# Shaping a minibinder for a Deinococcus oxidoreductase

The target is an NAD(P)-dependent oxidoreductase of the short-chain dehydrogenase/reductase (SDR) family from Deinococcus oregonensis. The site consists mostly of loops, which offer both nonpolar side chains and exposed backbone.

Target sequence: MNQGVYVVVGAGPGIGLSTAERFAQEGFPVALLARSADKLKGDQARLQAQGRLVEIFPVDAGDPAGLRAALQAVEAQLGSIQVLHYNAVGVHFGSAQALTPENLEADLKVGVVGAQVAVQAVLPGLRTRGGTLLFTGGGAAFGPSVQAATLSVQKAALRNLVLSLAASLEGSPVRVGTVTVSTAVQPGSVAREIAELFWQLHKGAQTGAELLFPAPQSRVETP

The starting binder has 63 residues and three helices: YYYSEGDIEYIFDLAVKEIKKYADTKTEEELLEIVKKHRKKRGLNMTDNEAKEVLALIMKKLR

A model of the two together, with the target as the first chain:
Amino acid sequence: MNQGVYVVVGAGPGIGLSTAERFAQEGFPVALLARSADKLKGDQARLQAQGRLVEIFPVDAGDPAGLRAALQAVEAQLGSIQVLHYNAVGVHFGSAQALTPENLEADLKVGVVGAQVAVQAVLPGLRTRGGTLLFTGGGAAFGPSVQAATLSVQKAALRNLVLSLAASLEGSPVRVGTVTVSTAVQPGSVAREIAELFWQLHKGAQTGAELLFPAPQSRVETP
Amino acid sequence: YYYSEGDIEYIFDLAVKEIKKYADTKTEEELLEIVKKHRKKRGLNMTDNEAKEVLALIMKKLR
Repeated sequence: MNQGVYVVVGAGPGIGLSTAERFAQEGFPVALLARSADKLKGDQARLQAQGRLVEIFPVDAGDPAGLRAALQAVEAQLGSIQVLHYNAVGVHFGSAQALTPENLEADLKVGVVGAQVAVQAVLPGLRTRGGTLLFTGGGAAFGPSVQAATLSVQKAALRNLVLSLAASLEGSPVRVGTVTVSTAVQPGSVAREIAELFWQLHKGAQTGAELLFPAPQSRVETP
Repeated sequence: YYYSEGDIEYIFDLAVKEIKKYADTKTEEELLEIVKKHRKKRGLNMTDNEAKEVLALIMKKLR
């Protein structure tokens, strides 16, 4: 029988598209949610040429009503959502002292509030059918991002939200997983390694909700 | 498009390489425009103040 739908909120080059492609390779219909369809048309065409079912849903992840409507449209067009992957983050560059409250608010709407909106939209169905909530974390959760203080605030808040969801959904048919990415992500190789970790989280091959990338070094002495 | 934190870090590494080519021959204003253009072509528009902060980080990395 057909797989349920994989949806990524925050499609883009790197982690978002690489993970979407990884799930498409496993036979999942793929919904790509992003602000603009135009930049994704080439990516859609490439995946469709491989025989994949891929559809684009334009939406601003910081618009709760729009995001709910987009997720409803995914189910109407492609079927029941089985995997929600939240990858969107707001970006304004600058140090903490330069970050305006207005930009921080806008970014939090994208990188934190939008995640909870998406979860609430899909969770009733996932609780009935089973499925997976996946989140792209970042090392900025643990310390400041020098380029964009707003990334640190968003990733710290998102990490706690994810861990809280995992705790509250323990024992349910819903898996919760995140990959906390603490490195620059080159499209292709590094992004595909991270996509594989998201696939493994979906399969339930891991204990716990959080994987670190790169993986922590062993405490064994090295040569 | 949406970029992850890791994608943003990779884009920064590319910008460092780009600026390195011109750091000894171009003015700060010219370097600032290179940073802004590098990010704009990737959909990462910046104000002048944001670009100044990013350029300062790039120059610190090149030291």

Everything said here about binding rests on scoring computed structures, with nothing measured. Each trial mutates the best binder so far, called the baseline.

## The N-terminal loop and helix 3

What does Y3->L do to a binder tyrosine that rests against target P13? The variant is inferior by the score and is set aside. It cannot be placed reliably on the target, but one possible explanation is that a flat aromatic ring suits proline better than a branched chain does.

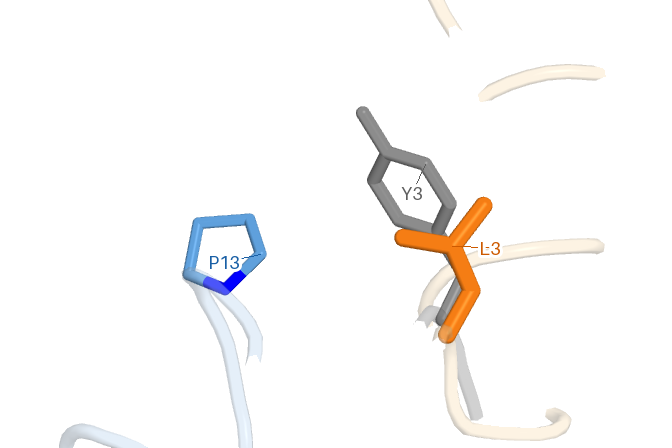
Y3->L beside target P13, with the old side chain gray, the new one orange and the target blue. The close-ups each come from a single predicted structure, whose polar contacts are dashed; the text counts only contacts that most of the models share.

How does E50->D, which shortens a helix 3 glutamate lying against target F93, fare? It is predicted to bind more weakly, so E50 stays. No dependable binding arrangement emerges. Since the charge is unchanged, reach may matter here.

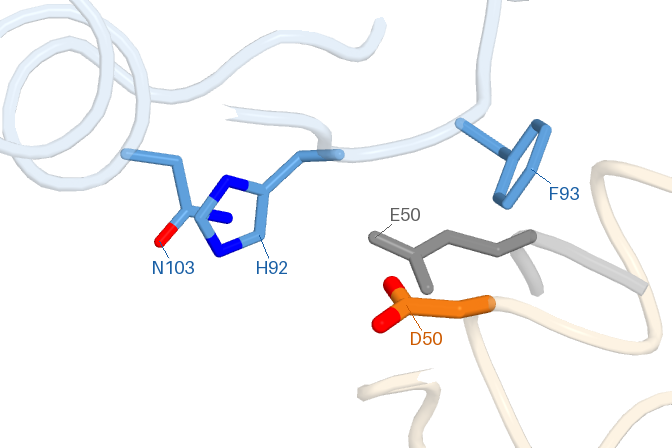
E50->D with target H92, F93 and N103.

Binder V54 also touches target F93, so what comes of V54->I? The design scores about level with the baseline, which is retained. Isoleucine keeps F93 and reaches target Q147, while binder Y1 loses its hydrogen bond to target D43. There seems to be room for the extra carbon, without a net reward.

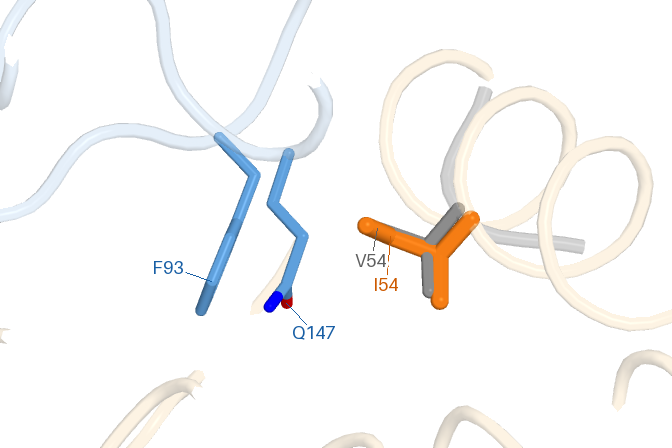
V54->I with target F93 and Q147.

What if E50->K reverses the charge of the glutamate next to target F93? Predicted binding is far weaker, and the mutation is dropped. The modelled complex is too uncertain to yield contacts, though the larger penalty than with aspartate suggests that positive charge is especially unwelcome.

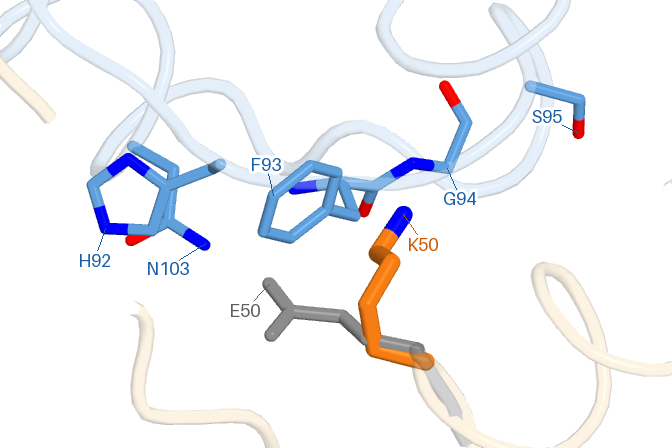
E50->K, overlaid on the baseline's pose, with target H92, F93, G94, S95 and N103.

Binder E53 meets target G94 and hydrogen-bonds to both the backbone and side chain of target S95. What follows from E53->D? By the score it is far inferior, so E53 remains. With no trustworthy placement, the cause is unclear; perhaps the shorter side chain holds its charge in an awkward spot.

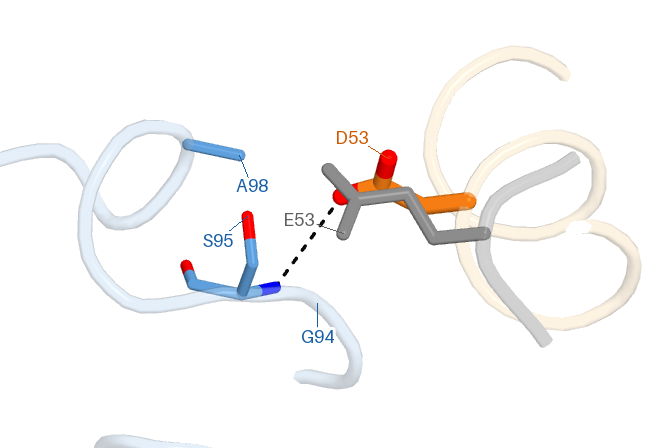
E53->D with target G94, S95 and A98.

## Around target F93 and Q147

In helix 2, binder R39 leans on target F93 and hydrogen-bonds to target Q147. What is the effect of R39->Y? This design is predicted to bind more tightly and becomes the baseline. Tyrosine keeps the F93 contact without the Q147 bond. Binder I8 now meets F93 too, and binder E50 and D7 gain hydrogen bonds to the backbones of target F93 and I15, respectively. Meanwhile, binder L44 leaves F93, and binder Y1 and E53 lose their respective bonds to the side chains of target D43 and S95. An aromatic partner may seat F93 well enough to outweigh those losses.

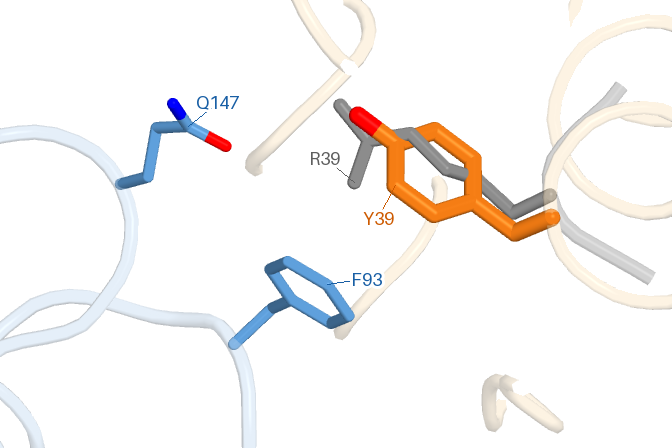
R39->Y with target F93 and Q147.

What happens when L57->V trims a helix 3 leucine that touches target V146 and Q147? The result is superior by the score and is carried forward. Valine touches only V146, but binder E53 regains its bond to target S95 and reaches target A98, while binder E5 meets target K155. The smaller side chain plausibly lets the binder settle closer.

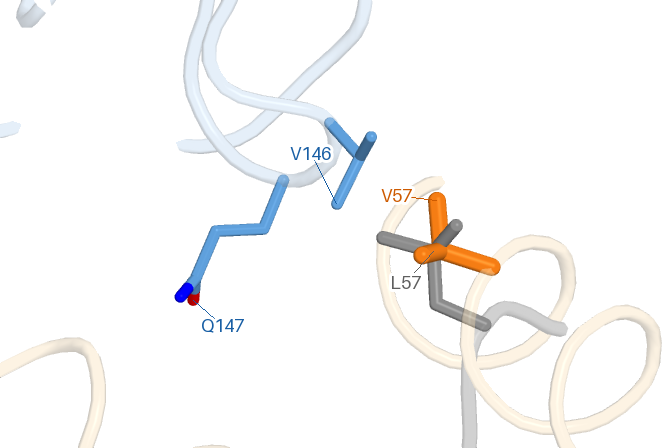
L57->V with target V146 and Q147.

## In and around helices 1 and 3

Binder S4 sits just before helix 1, against target I15. How does S4->M compare? Modelled binding weakens, so serine stays. Methionine trades I15 for target N87, A88, V89 and T136, and binder E5 loses contact with target K155. The added bulk may disturb a useful pairing of opposite charges.

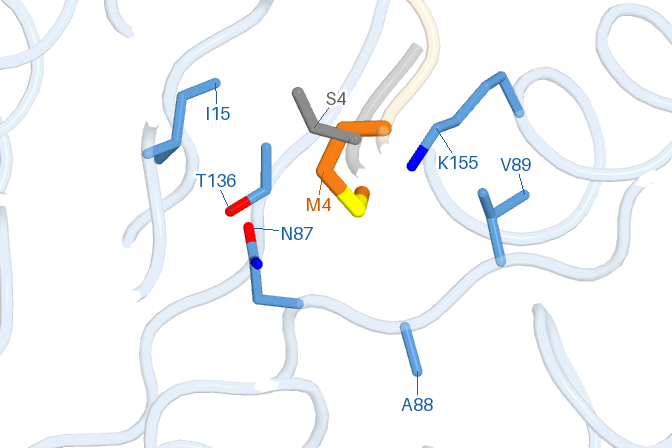
S4->M with target I15, N87, A88, V89, T136 and K155.

What about D13->V, at a helix 1 position that only grazes target A184? The score hardly moves, and the baseline stands. Valine makes the same glancing contact, so this position probably lies too near the edge for the change in chemistry to count.

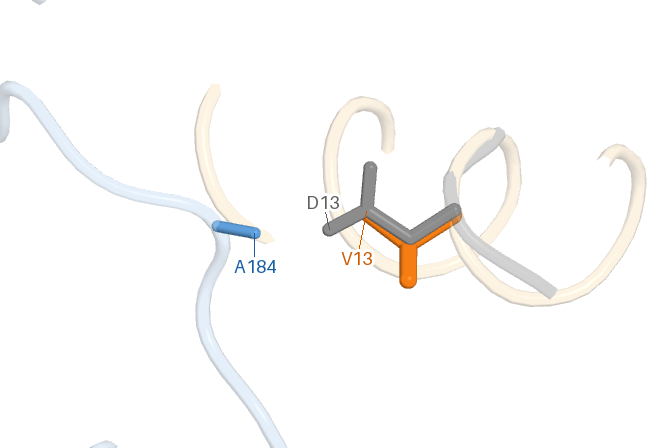
D13->V with target A184.

Binder E53 now contacts target G94 and A98 and hydrogen-bonds to target S95. Where does E53->T lead? Predicted binding is much the same, and glutamate is kept. Threonine retains only the G94 contact, so the S95 bonds appear dispensable in this baseline. Their loss alone is therefore a doubtful explanation for the earlier aspartate result.

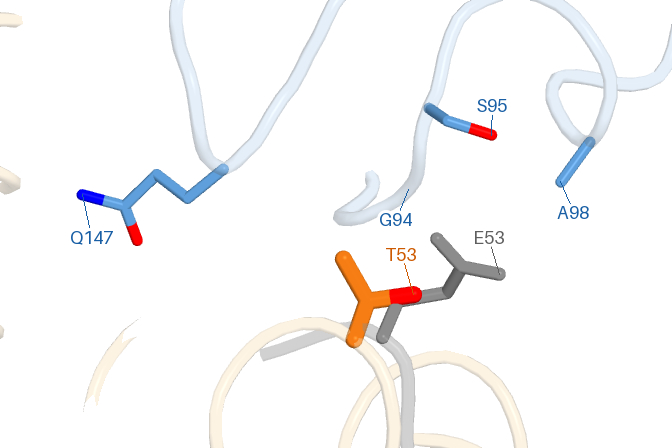
E53->T with target G94, S95, A98 and Q147.

In the current baseline, binder D7 merely brushes target P13, G14, I15 and V185. What does lengthening it with D7->E bring? Tighter binding is predicted, making this the new baseline. Glutamate fits against those same residues and hydrogen-bonds to the I15 backbone. The extra methylene probably carries the carboxylate within comfortable reach of the backbone NH, a natural donor for an acidic group.

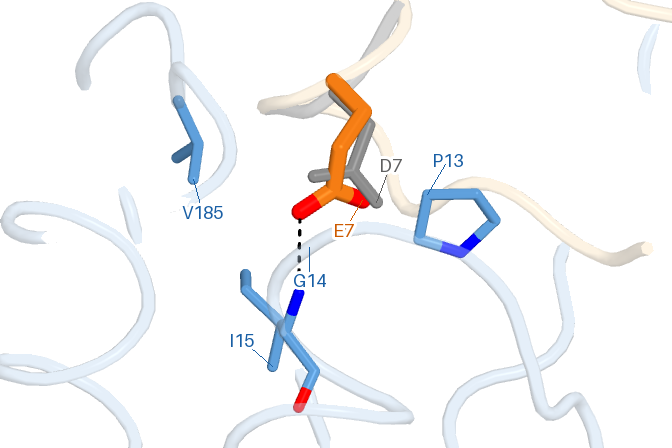
D7->E with target P13, G14, I15 and V185.

## Aromatic rings on both sides

How does the binder respond to Y3->E, which replaces the ring against target P13 with an acid? It is inferior by the score, and tyrosine is retained. Glutamate still touches P13, but binder Y1 loses target G12 and P13, along with its backbone hydrogen bond to target R35. Together with the leucine result, this suggests that the Y3 ring helps position the N-terminal loop.

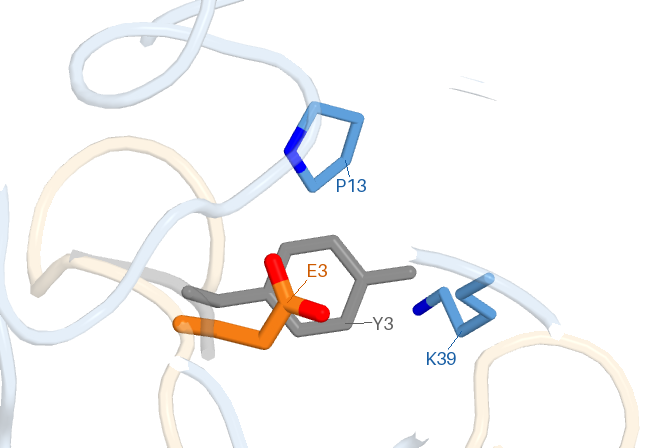
Y3->E with target P13 and K39.

Binder E50 now lies against target H92 and F93 and hydrogen-bonds to the F93 backbone. What does E50->M change? The variant is expected to bind more weakly and is discarded. Methionine preserves the packing but loses the bond. All the substitutions tried here fit a preference for glutamate's combination of length and carboxylate.

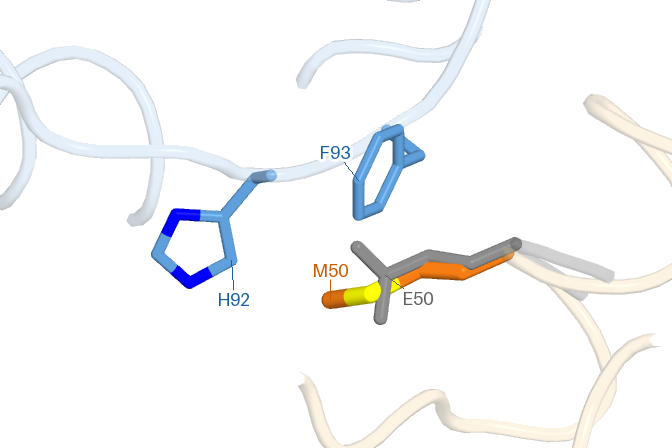
E50->M with target H92 and F93.

Binder Y1 nestles among target G12, P13, K39 and L40, hydrogen-bonding to the K39 backbone and, through its own backbone, to target R35. What results from Y1->K? Computed binding is weaker, so Y1 stays. Lysine keeps the R35 bond but touches only K39 among the rest, bringing positive charges together. Lost ring packing and repulsion probably both contribute.

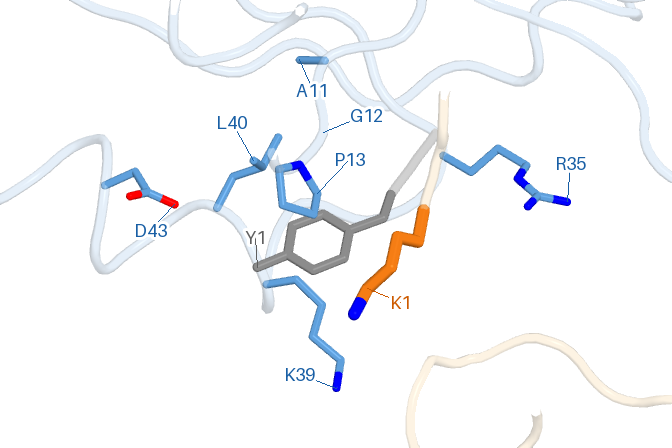
Y1->K with target A11, G12, P13, R35, K39, L40 and D43.

What does F12->Y do by adding a hydroxyl to the helix 1 ring beside target Q147? The score finds little difference, and the mutation is not adopted. Tyrosine still meets Q147, while binder E5 loses a hydrogen bond to the backbone of target G139. The hydroxyl apparently finds no useful partner.

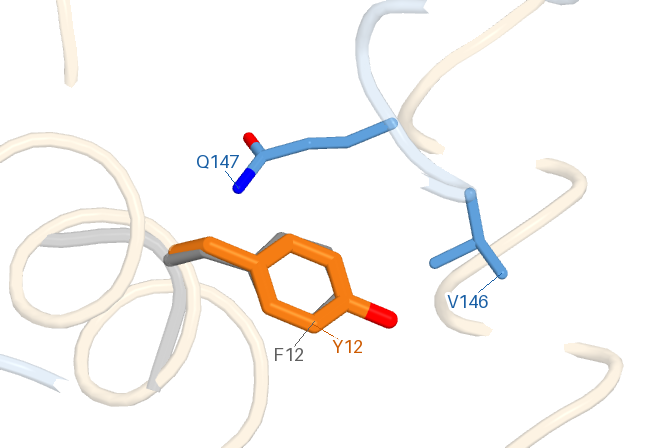
F12->Y with target V146 and Q147.

## The interface as a whole

The best design carries R39->Y + L57->V + D7->E and is predicted to bind far more tightly than the start, with a confidently modelled interface.

Final sequence: YYYSEGEIEYIFDLAVKEIKKYADTKTEEELLEIVKKHYKKRGLNMTDNEAKEVLAVIMKKLR

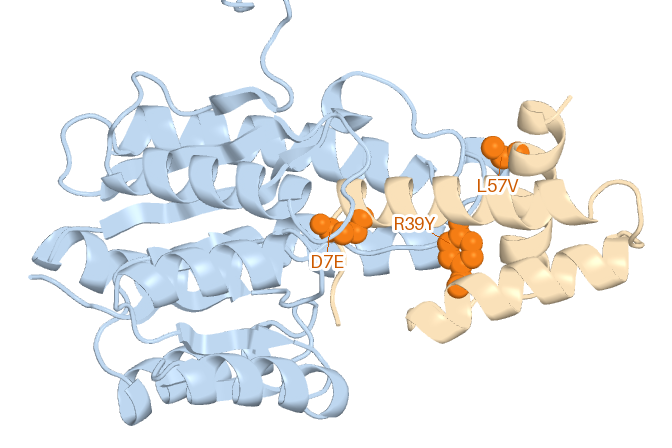
The final complex, with the target pale blue, the binder pale orange and the mutated side chains E7, Y39 and V57 as orange spheres.

What does this target want from a binder? The predictions favor an aromatic N-terminus, with Y1 and Y3 around target P13, and a glutamate at position 7 long enough to reach the backbone of target I15. Binder Y2, E5, G6, E9 and Y10 add packing or hydrogen bonds, although no trial tests them.

Around target F93, the predictions favor tyrosine at binder position 39, accompanied by the nonpolar I8, M46 and V54, with glutamate at 50 bonding to the target backbone. Beside target V146, a compact valine at 57 is preferred to leucine. Tyrosine at 12, valine at 13, threonine at 53 and isoleucine at 54 are tolerated without gain.

On the same computed evidence, the choices to avoid are lysine at 1, leucine or glutamate at 3, bulky methionine at 4, and aspartate or methionine at 50. Lysine at 50 and aspartate at 53 carry the largest predicted penalties.